Engineer: What is the target, and where does the binder sit on it?

Analyst: It is an S1 motif domain-containing protein from Actinomycetes, possibly a single domain of it. The binder, a nanobody, sits on a largely helical surface that mixes hydrophobic side chains with polar and acidic ones. Every structure and binding outcome here is computed, not measured.

Engineer: The target sequence is: MEPQARVRYEVVRCSVYGHAPYGLLIESEDGERGFVDSSYITDNPGEPWPAVGQQLRCVVLCYTGDGRLCAAAIPLYVEMVAAADDPAAAADQWGSLTGRGRQHD

The starting nanobody is: QVQLQESGGGLVQPGGSLRLSCAASGFIFSIILERWYRQAPGEEREFVAFIIIRYGATNYADSVKGRFTISRDNGKNTLYLQMNSLKPEDTAVYFCVAVDTYSRESWGQGTQVTVSS

In silico complex, binder last:
């Protein structure tokens, strides 16, 4: 059975299976592989990245042209988006508060 | 290792007001966001509001906008929910929730709010 593509702002549980220079390599609970760009890993400069094997709550941002899941893992971003009635508005609120605005997916 | 204790629930008439409190203790320095949720009998838990600890910014469910105000006293590590213009549909157990830098949740035991004539 083929998995359906996830929608933007969907919350997904993932595990970290590796680190790359550009970010975290992740696998969703449904077995989809993808990544978290380094700009979406943490709000805290100098904080170590989540370890290999660590479980994360992630938010779907998009799929790449070759079909990989692209997600955000910043805890504040994730929990604002996960809680709000309007996930897009919560993501915008996060961007305004942090000065990070929309970044390239 | 964050302990949360809600208080301030009770019985109030429609149109009335009530203020809920949630005192936090333990390892509170890692908390990034605090939330109020509510649950009516036989229903799923429903988001009410959150406050972002670092920025003080707030977010509300559509059903409570303009009637409820979330706030925090950082000196007392206490979260508040001011509930005005209460309606029978606001009747629920209200829970406070703290979320840390690893997205781990800590929940209070809940406080009952009943809006009835």
């Amino acid at each position: 059975m083929e998995p359906q593509a996830r929608v933007r702002y969907e919350v997904v549980r993932c595990s970290v299976y590796g680190h790359a220079p550009y970010g975290l390599l992740i696998e969703s609970e449904d077995g989809e592989r993808g990544f978290v760009d380094s700009s979406y890993i943490t709000d805290n400069p100098g904080e170590p990245w989540p370890a290999v094997g660590q479980q994360l709550r992630c938010v779907v941002l998009c799929y790449t042209g070759d079909g990989r899941l692209c997600a955000a893992a910043i805890p504040l971003y994730v929990e604002m988006v996960a809680a709000a009635d309007d996930p897009a508005a919560a993501a915008d609120q996060w961007g305004s508060l942090t000065g990070r605005g929309r970044q390239h997916d | 290792q964050v302990q949360l204790q809600e208080s301030g629930g009770g019985l109030v008439q429609p149109g009335g007001s009530l203020r809920l409190s949630c005192a936090a203790s333990g390892f509170i320095f890692s908390i990034i966001l605090e939330r109020w949720y509510r649950q009516a009998p036989g229903e799923e838990r429903e988001f009410v509001a959150f406050i972002i600890i670092r920025y003080g910014a707030t977010n509300y469910a559509d059903s409570v906008k303009g009637r409820f105000t979330i706030s925090r006293d950082n000196g007392k590590n206490t979260l508040y929910l001011q509930m005005n213009s209460l309606k029978p549909e606001d009747t629920a157990v209200y829970f406070c929730v703290a979320v840390d830098t690893y997205s781990r949740e800590s929940w209070g035991q809940g406080t009952q709010v009943t809006v009835s004539s």

Numbering runs sequentially along each chain, with no antibody scheme. Each variant is built on the best design so far, the baseline, and compared with it. What does I52V do?

Analyst: Ile52, in the binder's CDR2 loop, rests against target Leu76 and Met80. With valine, predicted affinity is higher, so I52V joins the baseline. Val52 touches the same two residues, so the contacts don't explain the gain, though a side chain one carbon smaller may fit more comfortably.

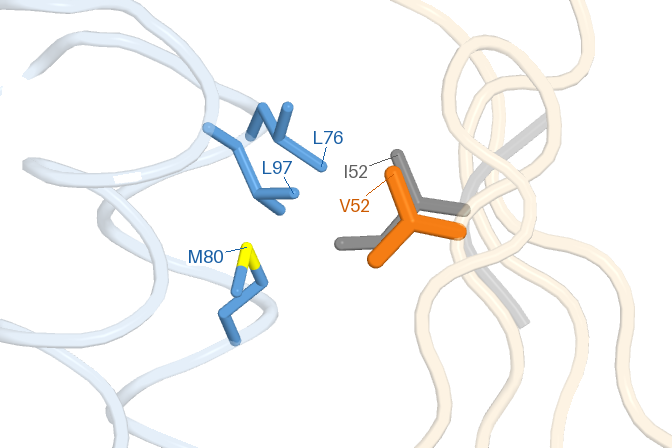
I52V beside target Leu76, Met80 and Leu97, with the old side chain gray, the new one orange and target residues blue. In every panel, a dashed line is a polar contact in that particular model; some don't hold up in repeat predictions, and the text doesn't count them.

Engineer: What about S103R, in CDR3?

Analyst: Ser103 lies against target Glu79 and hydrogen-bonds to it. Predicted affinity is far lower with arginine, and no reliable binding pose emerges. A positive charge near a glutamate looks attractive, but arginine may be too long to sit where serine does.

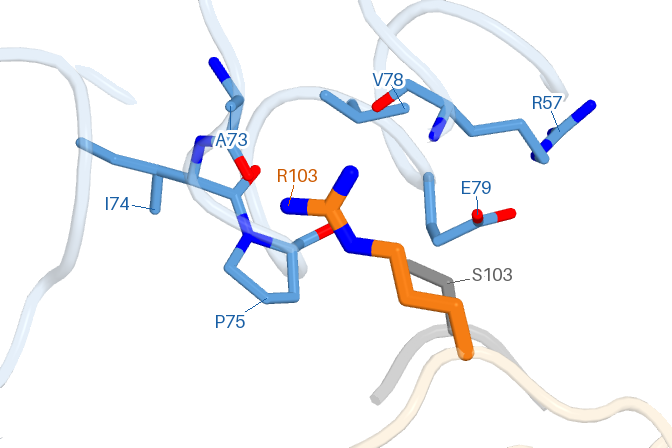
S103R laid onto the baseline pose, near target Arg57, Pro75 and Glu79.

Engineer: And I32R, V52L and T101S together?

Analyst: Ile32, in CDR1, contacts target Pro75 and Leu76. Val52 meets target Leu76 and Met80, and Thr101, in CDR3, grazes target Pro75. This variant has much lower predicted affinity and cannot be placed with confidence. A charge on a hydrophobic patch or crowding at position 52 could be responsible, but the effects can't be separated.

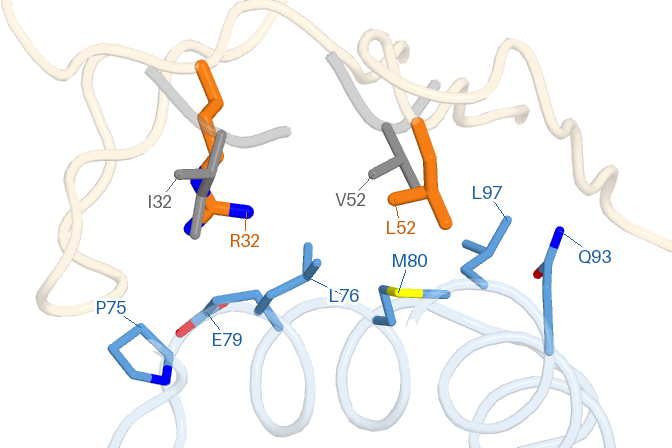
V52L and I32R superimposed on the baseline pose, with target Pro75, Leu76, Met80 and Leu97.

Engineer: How does F50M fare?

Analyst: Phe50, in CDR2, covers target Met80 and Ala83. Methionine gives lower predicted affinity. It still reaches both residues, but the binder's framework residue Phe47 loses contact with target Ala84. A flexible chain probably supports this patch less well than a broad, rigid ring.

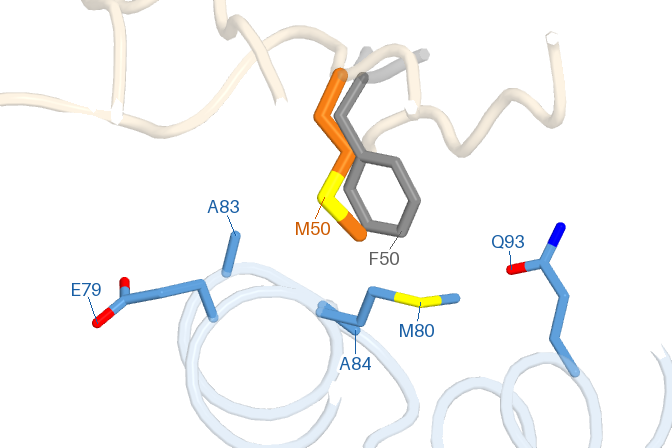
F50M facing target Met80, Ala83 and Ala84.

Engineer: And F50V, at the same position?

Analyst: This puts a short, branched side chain in place of the ring over target Met80 and Ala83. Predicted affinity is far lower, with no dependable pose. Valine is hydrophobic too, but likely too small to fill the space, and Phe50 stays.

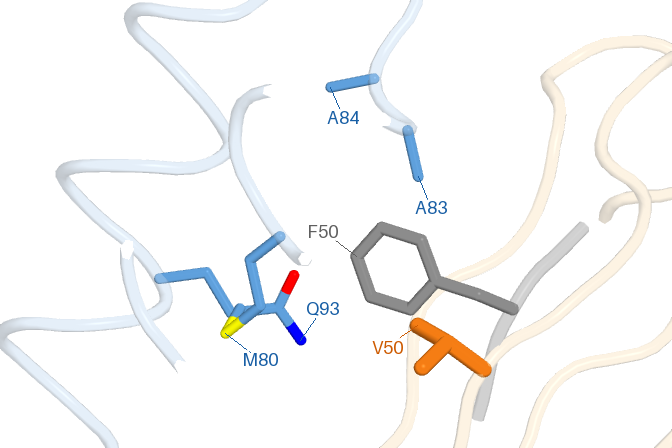
F50V with target Met80, Ala83, Ala84 and Gln93.

Engineer: What happens with A57G?

Analyst: Ala57, in CDR2, sits against target Leu97. The result is much lower predicted affinity, and the complex becomes uncertain. Glycine removes the methyl group and loosens the backbone, and either change could unsettle the loop.

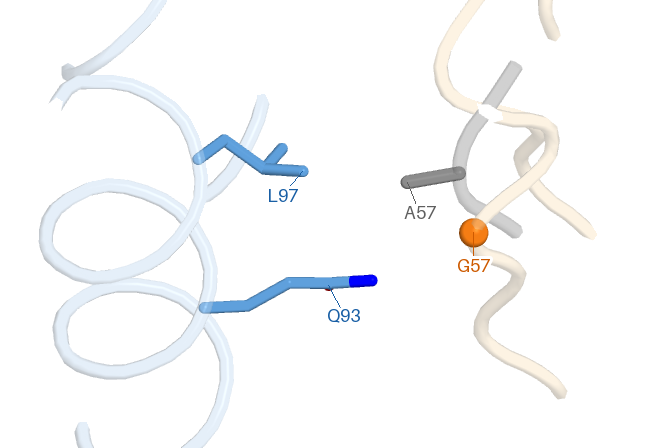
A57G laid onto the baseline pose, beside target Gln93 and Leu97.

Engineer: What about combining V52I, T101S and Y102S?

Analyst: Val52 contacts target Leu76 and Met80, Thr101 brushes target Pro75, and its CDR3 neighbour Tyr102 has no consistent partner on the target. Predicted affinity falls far below the baseline's, and no clear pose forms. Restoring isoleucine undoes the earlier gain, which may be part of the cause, but the serines' share is unknown.

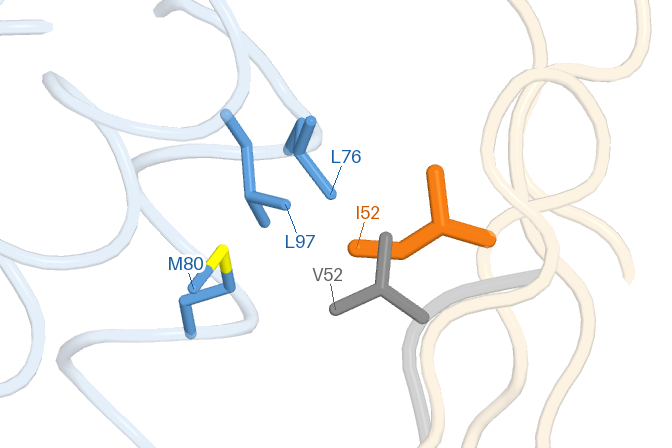
V52I next to target Leu76, Met80 and Leu97.

Engineer: What does L33P do?

Analyst: Leu33, in CDR1, leans on target Glu79. With proline, predicted affinity is far lower and the binder's placement is unreliable. Proline has less reach, lacks a backbone NH and restricts the backbone's angles, so it may distort this stretch.

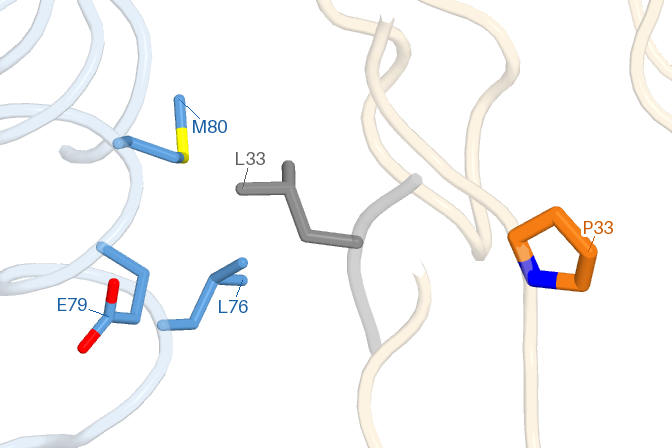
L33P overlaid on the baseline pose, with target Leu76, Glu79 and Met80.

Engineer: And V99T?

Analyst: Val99, in CDR3, also lies against target Glu79. Threonine makes predicted affinity much lower, leaving no trustworthy pose to inspect. The two side chains are nearly the same shape, which suggests that a polar hydroxyl is poorly accommodated here.

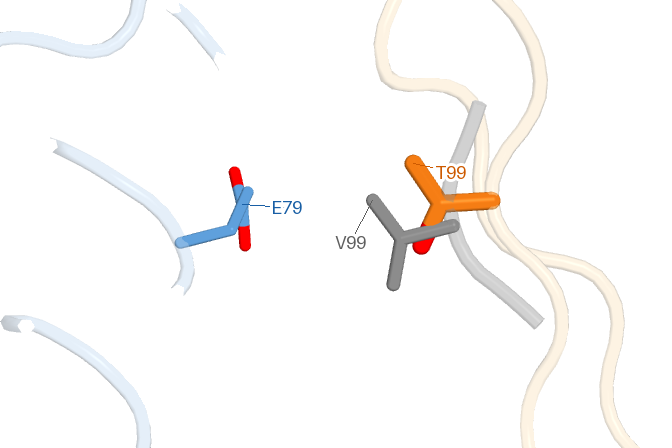
V99T laid onto the baseline pose, beside target Glu79.

Engineer: How about T58P?

Analyst: Thr58, in CDR2, hydrogen-bonds through its backbone to target Gln93. Predicted affinity is higher, and the baseline now carries I52V and T58P. Pro58 keeps that bond, while Phe50 gains contact with target Ala84 and Val52 with target Leu97. Here proline's stiffness may hold the backbone in a shape that suits the target.

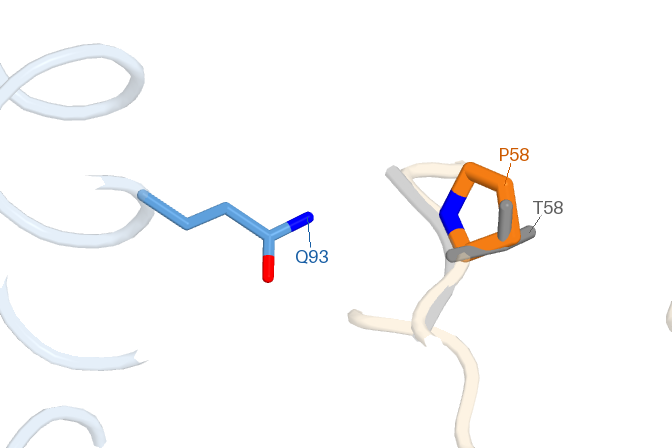
T58P with target Gln93.

Engineer: What does I32L change?

Analyst: Ile32 sits on target Pro75 and Leu76. Predicted affinity is about the same with leucine, so the baseline stands. Leu32 keeps both contacts, Leu33 gains target Met80, and Phe47 gains target Asp85, whose charge is no longer close to binder Asp62. Meanwhile, target Glu79 loses its salt bridge with binder Arg35 and its packing with binder Ser103. These shifts may cancel out.

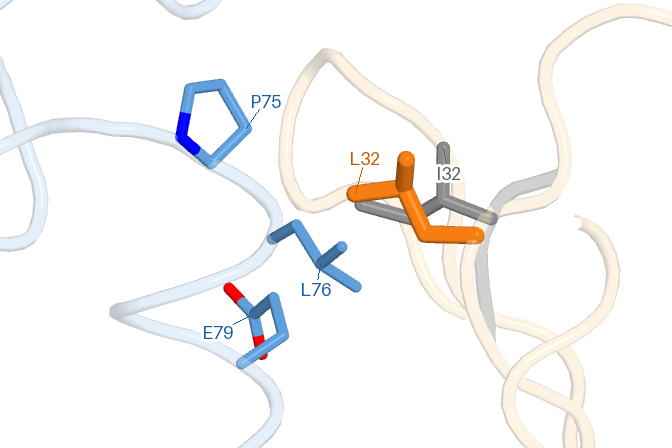
I32L near target Pro75, Leu76 and Glu79.

Engineer: And I32L together with E34M and T101S?

Analyst: Ile32 touches target Pro75 and Leu76, Glu34 in CDR1 makes no regular target contact, and Thr101 only skims target Pro75. The combination has higher predicted affinity, and all three substitutions enter the baseline.

Contacts at those positions stay as they were. Elsewhere, Leu33 gains target Met80. Target Glu79 again loses the Arg35 salt bridge and Ser103 packing, but it is also no longer near the binder's negatively charged Glu105. Less repulsion could help. Since I32L alone makes little difference, E34M or T101S probably contributes, though neither can be singled out.

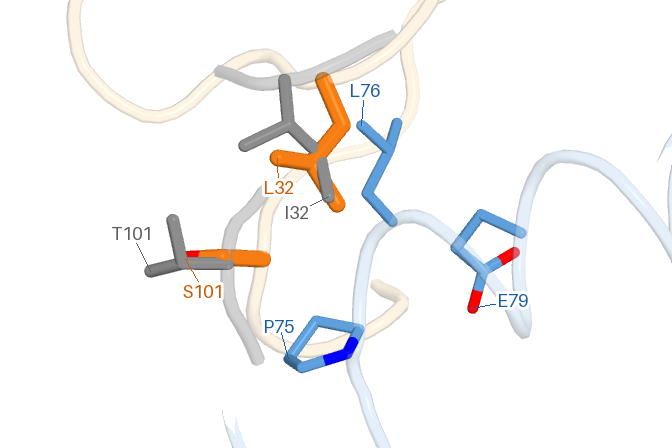
I32L and T101S with target Pro75, Leu76 and Glu79.

Engineer: What does S103D do on this baseline?

Analyst: Ser103 still hydrogen-bonds to target Glu79. Predicted affinity is lower with aspartate. Asp103 contacts target Arg57 and forms a salt bridge with it, but also puts a negative charge beside target Glu79. That repulsion plausibly outweighs the new pairing.

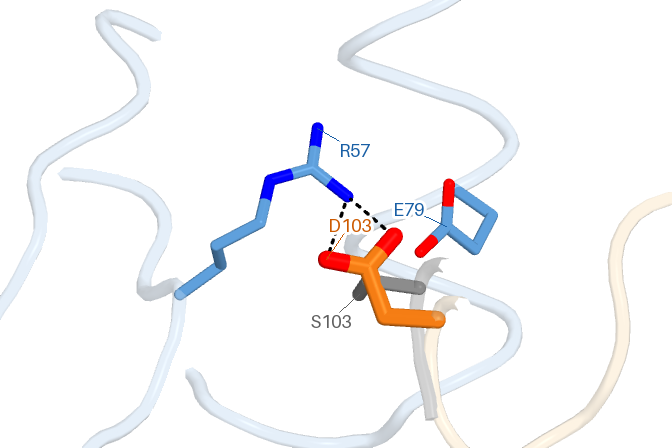
S103D with target Arg57 and Glu79.

Engineer: And Y102N?

Analyst: Tyr102 has no persistent contact with the target. Predicted affinity is essentially unchanged, and the baseline keeps tyrosine. Asn102 finds no partner either, so this side chain probably matters little to the interface.

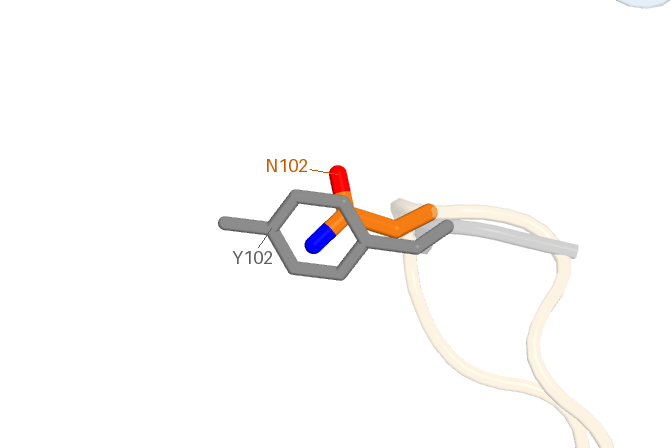
Y102N, with no target residue close enough to be drawn.

Engineer: How does V99A fare?

Analyst: Val99 rests on target Glu79. Alanine leaves predicted affinity roughly level and is not carried forward. Ala99 keeps the contact, although Ser103 loses its hydrogen bond to that glutamate and binder Glu105 comes near it again. Set beside V99T on an earlier baseline, this suggests that being nonpolar matters more here than size.

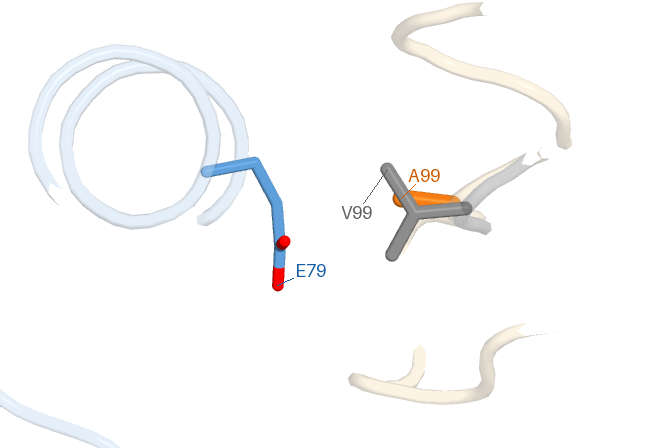
V99A beside target Glu79.

Engineer: What about S103R on the present baseline?

Analyst: It again replaces the serine that hydrogen-bonds to target Glu79, and predicted affinity comes out lower. Arg103 lies against target Leu56 and Pro75 and hydrogen-bonds to the backbone of target Ala73. Target Glu79 regains its salt bridge with binder Arg35, along with the nearby like charge of binder Glu105. The lost serine bond is unlikely to be the whole explanation, since V99A loses it without a clear cost. A small, neutral residue may simply fit best.

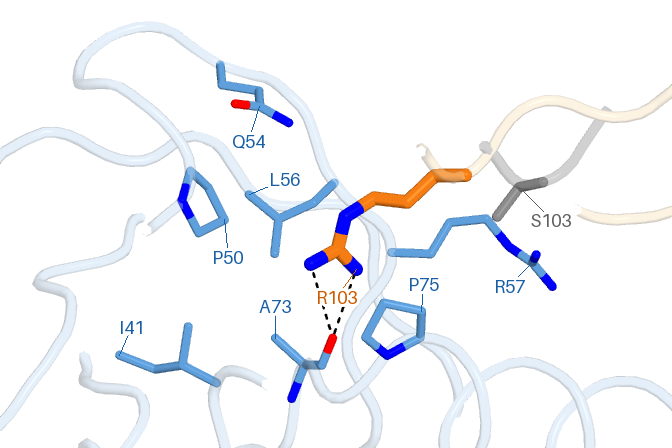
S103R among target Leu56, Arg57, Ala73 and Pro75.

Engineer: What happens with F50I?

Analyst: Phe50 now spans target Met80, Ala83 and Ala84. Isoleucine gives far lower predicted affinity and no convincing pose. As with methionine and valine, the likely lesson is that hydrophobicity cannot replace the ring's flat surface.

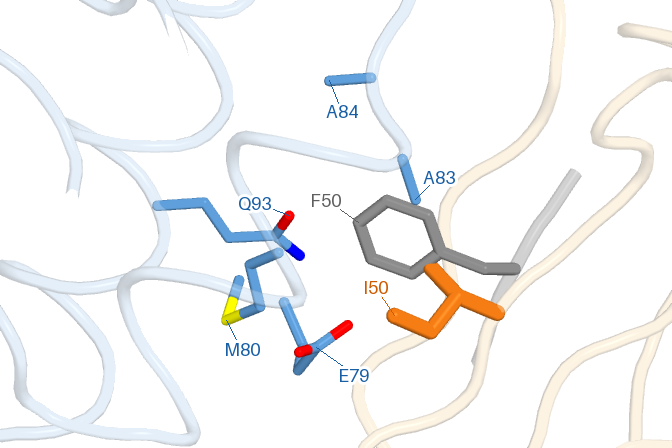
F50I opposite target Met80, Ala83 and Ala84.

Engineer: And Y55K, P58T and S103D in one variant?

Analyst: Tyr55, in CDR2, lies on target Leu97, the Pro58 backbone bonds to target Gln93, and Ser103 bonds to target Glu79. Predicted affinity is much lower, with the binding geometry unresolved. P58T reverses a gain and S103D is unfavorable alone, so the cost of the lysine, if any, is unclear.

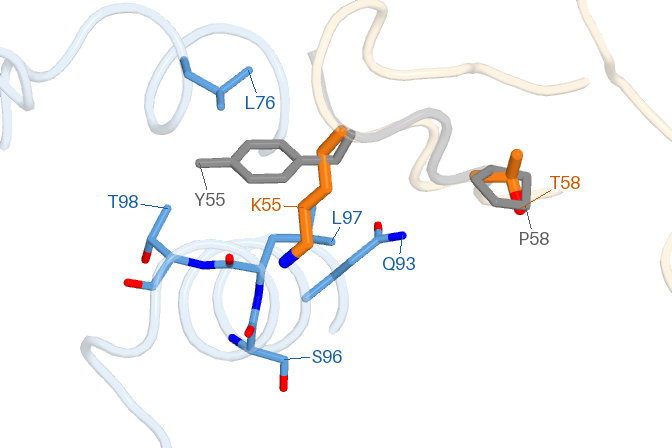
Y55K and P58T laid onto the baseline pose, near target Leu76, Gln93 and Leu97.

Engineer: What about F50M, V99Q and S101F?

Analyst: Phe50 covers target Met80, Ala83 and Ala84, Val99 meets target Glu79, and Ser101 just reaches target Pro75. Together these substitutions give far lower predicted affinity, and no reliable complex emerges. F50M is already unfavorable by itself, and polarity at 99 or bulk at 101 may add to the loss.

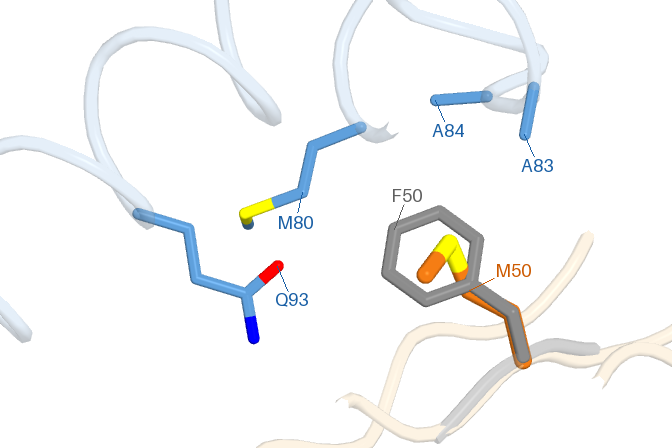
F50M superimposed on the baseline pose, with target Met80, Ala83 and Ala84.

Engineer: Which design is best overall?

Analyst: The one carrying I32L, E34M, I52V, T58P and T101S. Its predicted affinity is far higher than the starting nanobody's, and its interface is modelled with moderate confidence.

Its sequence is: QVQLQESGGGLVQPGGSLRLSCAASGFIFSILLMRWYRQAPGEEREFVAFIVIRYGAPNYADSVKGRFTISRDNGKNTLYLQMNSLKPEDTAVYFCVAVDSYSRESWGQGTQVTVSS

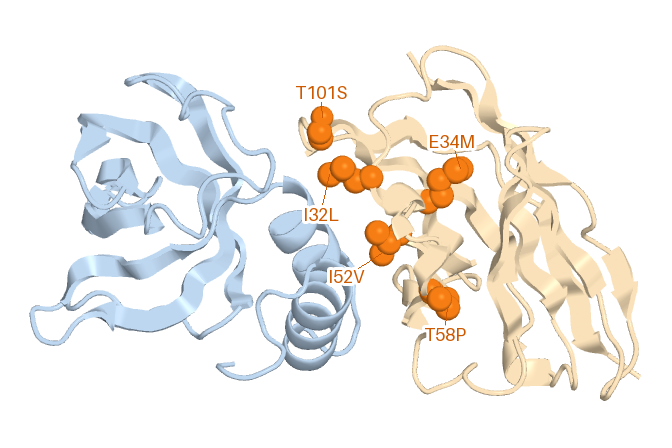
The whole final complex, with the target pale blue, the binder pale orange and the side chains that differ from the start as orange spheres.

Engineer: So what does this target want from a binder?

Analyst: The predictions favor a closely fitted hydrophobic face over its helices. At the centre is aromatic Phe50, on target Met80, Ala83 and Ala84, with binder Phe47 alongside. Compact Val52 bridges target Leu76, Met80 and Leu97, and Tyr55 and Ala57 also cover that last leucine. Leucine or isoleucine at binder position 32 suits target Pro75 and Leu76, while Leu33 covers target Glu79 and Met80.

Among the polar contacts, target Gln93 hydrogen-bonds with binder Asn59 and the backbone at 58, where proline is preferred to threonine. Around target Glu79, the predictions favor a small nonpolar binder residue at 99 and serine at 103, and a salt bridge appears dispensable.

They disfavor replacing the ring at binder position 50 with an aliphatic chain, as well as glycine at 57, proline at 33, a polar group at 99 and either charge at 103. Added contacts, even salt bridges, do not by themselves mean higher predicted affinity.